A proline in a glycine-rich loop was the landmark of this site, on a peptidase S24/S26A/S26B/S26C domain-containing protein from the Rhizobium/Agrobacterium group. The binder was an antibody Fv. All structures and outcomes here were model predictions, and none was tested experimentally.

Target: MTNLFPVPSTDKVFSNRFRIHPVEGDHMEPGLSERRDYVLLMPVQTYCCEGIYLFDLVPGGRGTLLRVQNILGGKVLLKSDNPAYSTERIMTRAEFEEVVLAYVVADIKVRDVMVLQQLCQDS

Starting design: VH: QVQLQQSGPELVRPGASVKISCKASGYDFNDSYMNWVKQRPGQGLEWIGWILARFDKIKYNEKFKGKATLTVDKSSSTAFMQLSSLTSEDSAVYFCATIDEDYKFYWGQGTTVTVSS VL: DIVMTQAAFSNPVTLGTSASISCRSSKSALNYDGEDYLYWYLQRPGQSPQLLIYRASEKASGVPDRFSGSGSGTDFALRISRVEAEDVGVYYCGQTFLTRDTFGTGTKLELK

Binder residues are marked heavy or light and numbered sequentially along each chain; unmarked residues are the target's. At the start, heavy Y103, light Y37 and light T96 surrounded that proline, P59. Heavy Y33 hydrogen-bonded to D56, heavy F55 lay against a hydrophobic patch including L54 and L101, and heavy K59 and light R100 formed salt bridges with E98.

With heavy D28E, heavy I99T and light T96L in the first round, the modelled complex seemed about as tightly bound. Leucine rested against P59 as threonine had, and the two heavy positions hardly reached the target before or after. The starting design remained the running best.

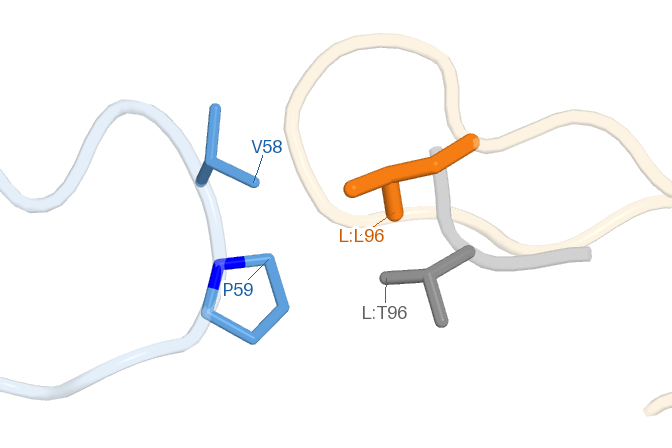
Light T96L beside V58 and P59, with the old side chain gray, the new one orange and target residues blue. These views use one predicted model apiece and draw its polar contacts as dashes; the text counts only contacts that most of the models share.

Heavy D31K was expected to raise affinity, and it was carried forward. This CDR-H1 change gave up a salt bridge with R62, and the lysine only grazed E24 and G61. A positive charge may have suited the neighborhood of E24, but the contacts did not explain the gain.

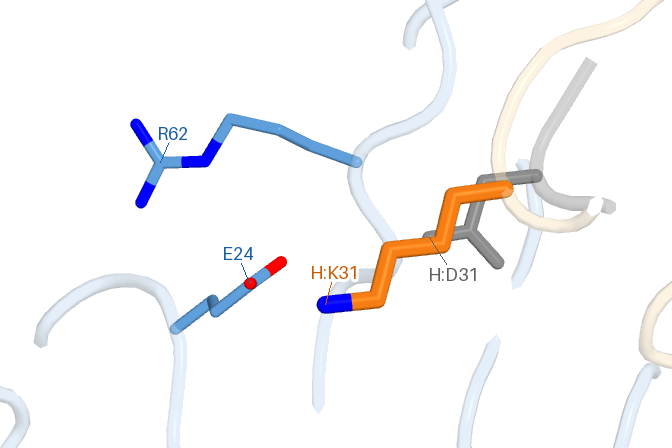
Heavy D31K with E24 and R62.

For heavy Y33L, F55I and D56E together, the prediction was a large drop in affinity. No reliable pose emerged. Leucine could not supply the tyrosine's hydrogen bond to the target's D56, and isoleucine offered the hydrophobic patch less surface than phenylalanine, so either could have contributed.

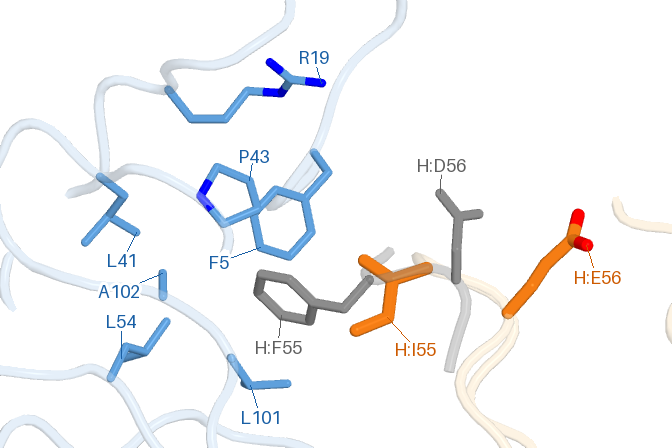
Heavy F55I and D56E with R19, L41, L54, L101 and nearby target residues.

The next round evaluated heavy Y33K and light Y32W, giving a predicted tighter binder that became the running best. The lysine replaced a hydrogen bond to D56 with a salt bridge, lay along G60 and G61, and made a backbone-to-backbone hydrogen bond with G60. Its slim, positively tipped chain plausibly suited an acid beside a glycine loop. In CDR-L1, tryptophan kept L57 and R89 while trading M91 for L66 and T87. This round could not separate the two contributions.

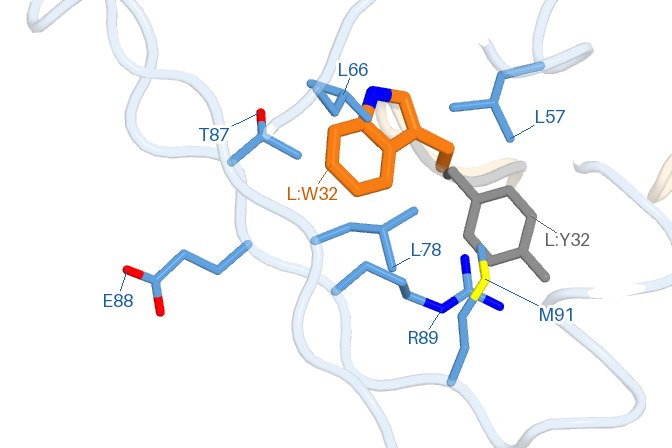
Light Y32W among L57, L66, T87, R89 and M91.

Were the binder to take on heavy K33N and R54Y, the model predicted a loss of binding. Asparagine still hydrogen-bonded to D56, but the charge pairing and glycine contacts disappeared. Tyrosine in CDR-H2 leaned on R19 and H21 without the arginine's hydrogen bond to H21.

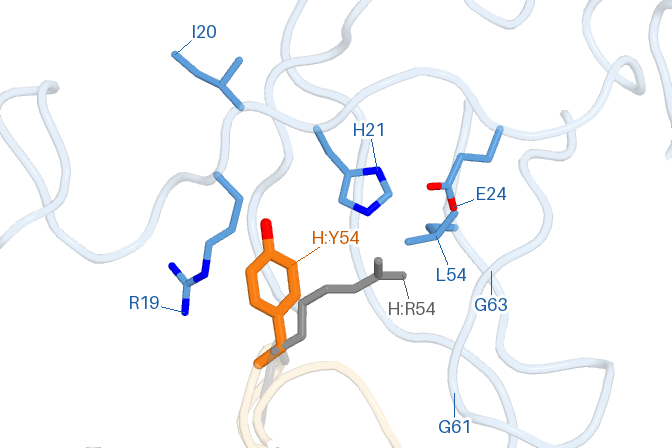
Heavy R54Y near R19, H21 and E24.

On heavy K33G with heavy L52K, computed binding went down. Glycine made no lasting contact, while the new lysine left G61 and took over the salt bridge with D56. Supplying the charge from another position apparently could not replace a residue that also fitted along the loop.

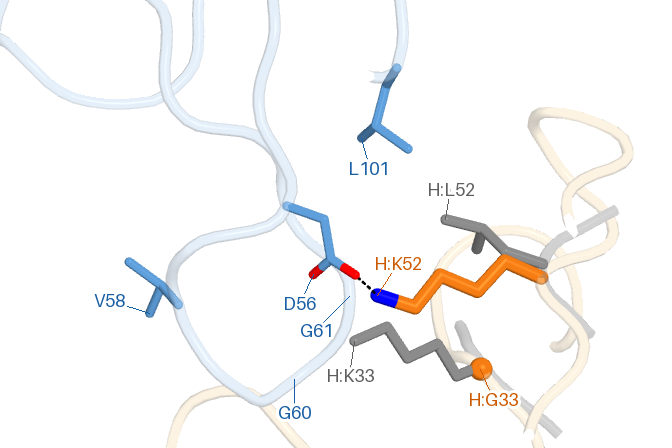
Heavy K33G and L52K around D56, G60 and G61.

With heavy K33Y, heavy R54F and light R100N, the modelled complex seemed far more loosely bound. Tyrosine hydrogen-bonded to D56 without reaching the glycines, phenylalanine met R19 but lost H21, and asparagine dropped the salt bridge with E98. Three positive charges had left an interface with several acidic target residues, a likely cost.

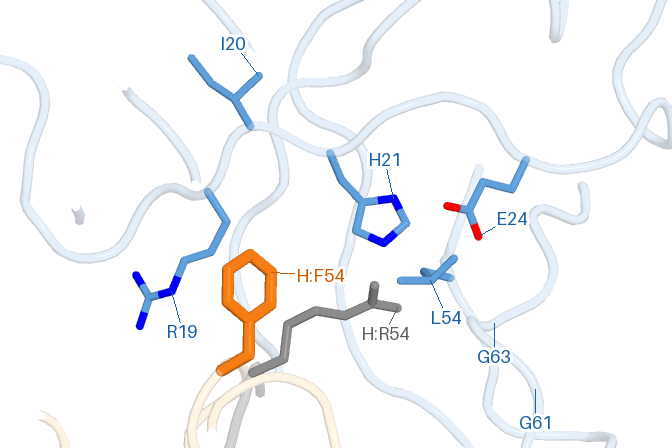
Heavy R54F near R19, H21 and E24.

Heavy F55Y, heavy E101D and light W32Y were expected to raise affinity, and all three entered the running best. Heavy Y55 stayed on L54 and L101 and added a hydrogen bond to H21, as a hydroxyl can at the polar edge of a greasy patch. The restored light Y32 lay against R89 and M91, with hydrogen bonds to R89, through backbone, and to E95. The shorter heavy D101 lost a salt bridge with R62. No single change could be credited.

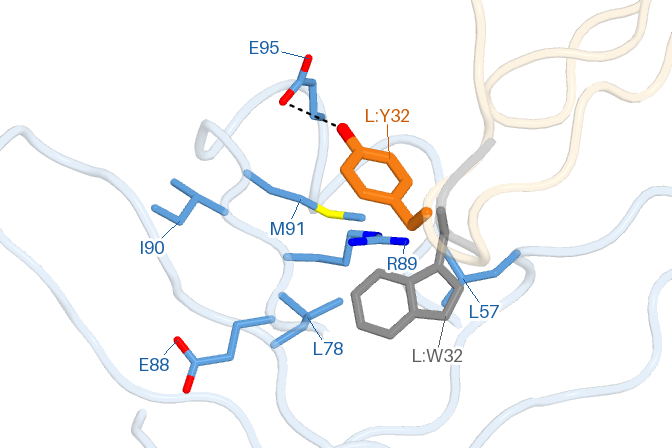
Light W32Y beside L57, R89, M91 and E95.

Heavy L52F with light Y39H was predicted to be affinity-reducing, and the pair was dropped. Phenylalanine touched G61 as leucine had, but heavy K33 lost its hold on G60 and G61, perhaps through crowding by the ring. Histidine lost only a faint contact with P59.

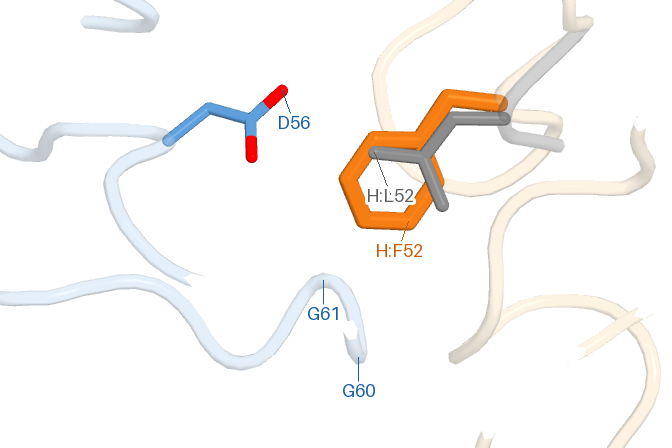
Heavy L52F next to D56, G60 and G61.

Heavy L52A, light Y32D and light D33N were evaluated next, and made a predicted looser binder than the running best. Alanine no longer reached G61, and heavy K33 lost its backbone bond to G60. Aspartate gained a salt bridge with R89 and contacts with T87, but surrendered the tyrosine's contacts with M91 and E95. Light 33 stayed marginal.

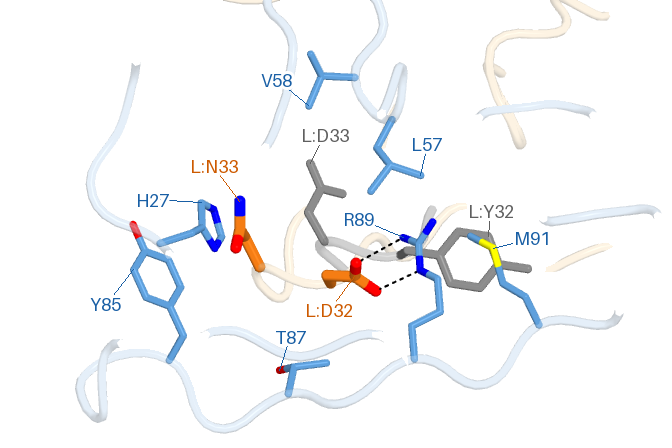
Light Y32D and D33N near Y85, T87, R89 and M91.

Adopting heavy K33I, heavy L52F and light Y32H would, by the prediction, have brought a large loss of binding. The pose was too uncertain to read contacts from. Isoleucine had no charge to offer D56, and histidine had less reach than tyrosine, but these remained possible causes only.

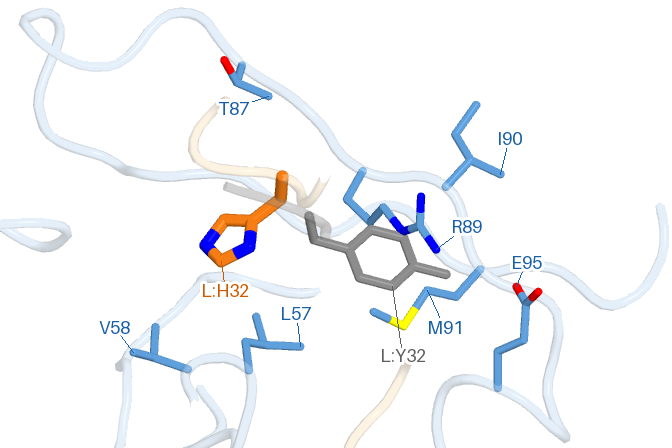
Light Y32H with R89, M91 and E95.

On heavy D101E with heavy Y103G, computed binding stayed about where it was, and so did the running best. Either acid only brushed R62. Glycine removed the ring that had covered V58 and P59, suggesting that this CDR-H3 contact was dispensable.

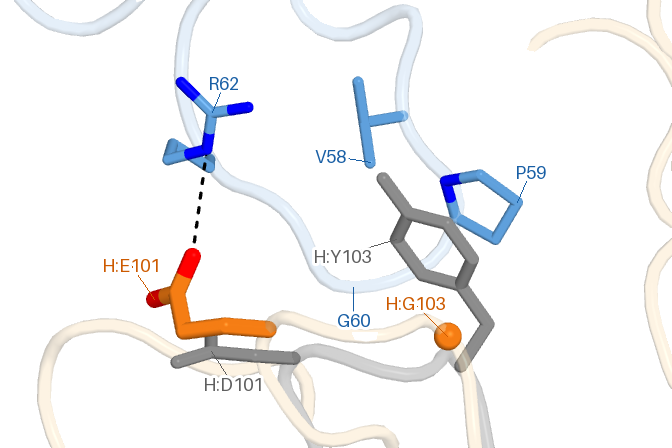
Heavy Y103G and D101E by V58, P59 and R62.

With heavy K33W, heavy L52N and light Y32E, the modelled complex seemed much more loosely bound. Tryptophan kept the glycine contacts and hydrogen-bonded to D56, and asparagine bonded to the G61 backbone. However, the salt bridge was gone, and glutamate made only glancing contacts where the light tyrosine had been seated. Covering the loop was apparently not enough.

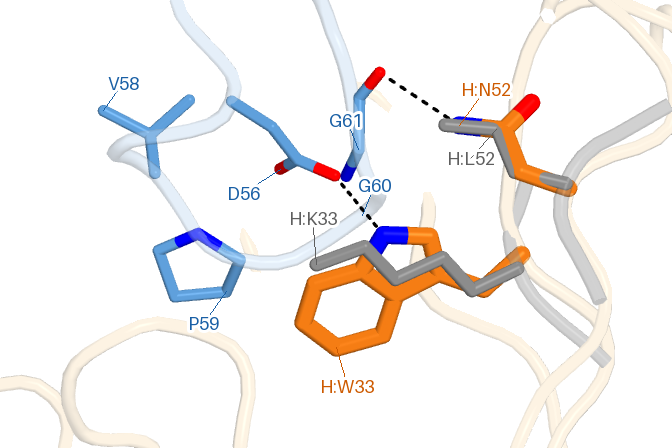
Heavy K33W and L52N along D56, P59, G60 and G61.

Heavy K33T, light G34L and light R100P were expected to lower affinity sharply. The model found no dependable pose. The changes removed charged partners of both D56 and E98, and replaced a flexible CDR-L1 glycine near R89 with a bulky residue; any of these could have mattered.

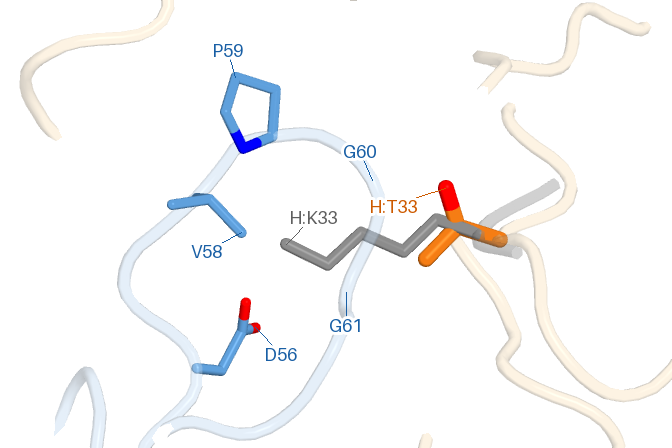
Heavy K33T, laid onto the earlier design's pose, with D56, G60 and G61.

For heavy K31R, heavy Y55E and light N31Y, the predicted effect was strongly affinity-reducing. Arginine gained a salt bridge with E24, glutamate gained one with R19, and tyrosine settled against L57. Yet heavy 55 lost H21 and L54, keeping only L101. Putting a charge in place of a ring on that hydrophobic patch was the likeliest cost.

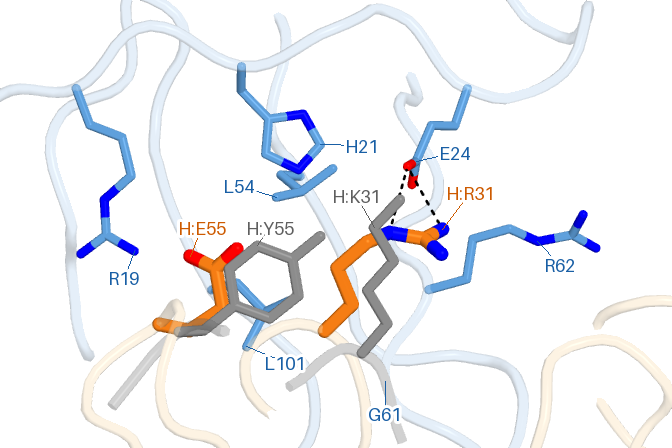
Heavy Y55E and K31R with R19, H21, E24, L54 and L101.

Light Y32W with light D33E gave a binder predicted to be about as tight as the running best, and was not kept. Tryptophan exchanged the tyrosine's hydrogen bonds and M91 contact for packing on L57, L66 and T87, while light 33 remained peripheral. The two rings seemed interchangeable, which pointed to the heavy changes as the source of the predicted gains in rounds four and eight.

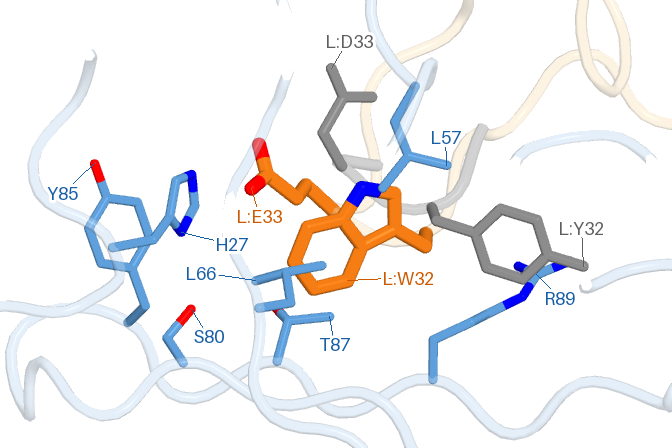
Light Y32W and D33E near L57, L66, T87 and R89.

The overall best was the design from round eight, carrying heavy D31K, Y33K, F55Y and E101D, with the light chain back at its starting sequence. It had a confidently modelled interface and was predicted to bind far better than the start.

Final design: VH: QVQLQQSGPELVRPGASVKISCKASGYDFNKSKMNWVKQRPGQGLEWIGWILARYDKIKYNEKFKGKATLTVDKSSSTAFMQLSSLTSEDSAVYFCATIDDDYKFYWGQGTTVTVSS VL: DIVMTQAAFSNPVTLGTSASISCRSSKSALNYDGEDYLYWYLQRPGQSPQLLIYRASEKASGVPDRFSGSGSGTDFALRISRVEAEDVGVYYCGQTFLTRDTFGTGTKLELK

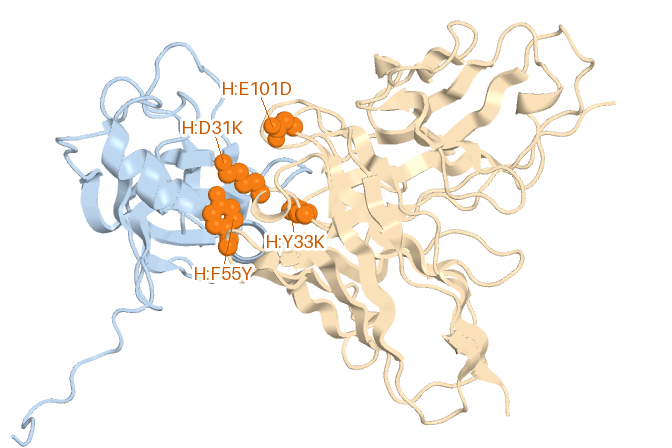
The whole final complex, with the target pale blue, the binder pale orange and side chains that differ from the start as orange spheres.

Above all, the predictions favored lysine at heavy 33, pairing with D56 and lying along G60 and G61, with leucine beside it at heavy 52. They favored an aromatic ring at heavy 55 over L54 and L101, with tyrosine also bonding to H21, and tyrosine or tryptophan at light 32 against R89. The best model also had lysine at heavy 31, arginine at heavy 54 between H21 and E24, and heavy K59 and light R100 on E98. Heavy 28, 101 and 103 and light 96 appeared tolerant.

The predictions disfavored replacing heavy K33 or L52, removing the positive charge at heavy 54 or light 100, and putting acids at heavy 55 or light 32, although each was tested only alongside other changes. New salt bridges did not rescue designs that gave up close packing on the glycine loop or the hydrophobic patches.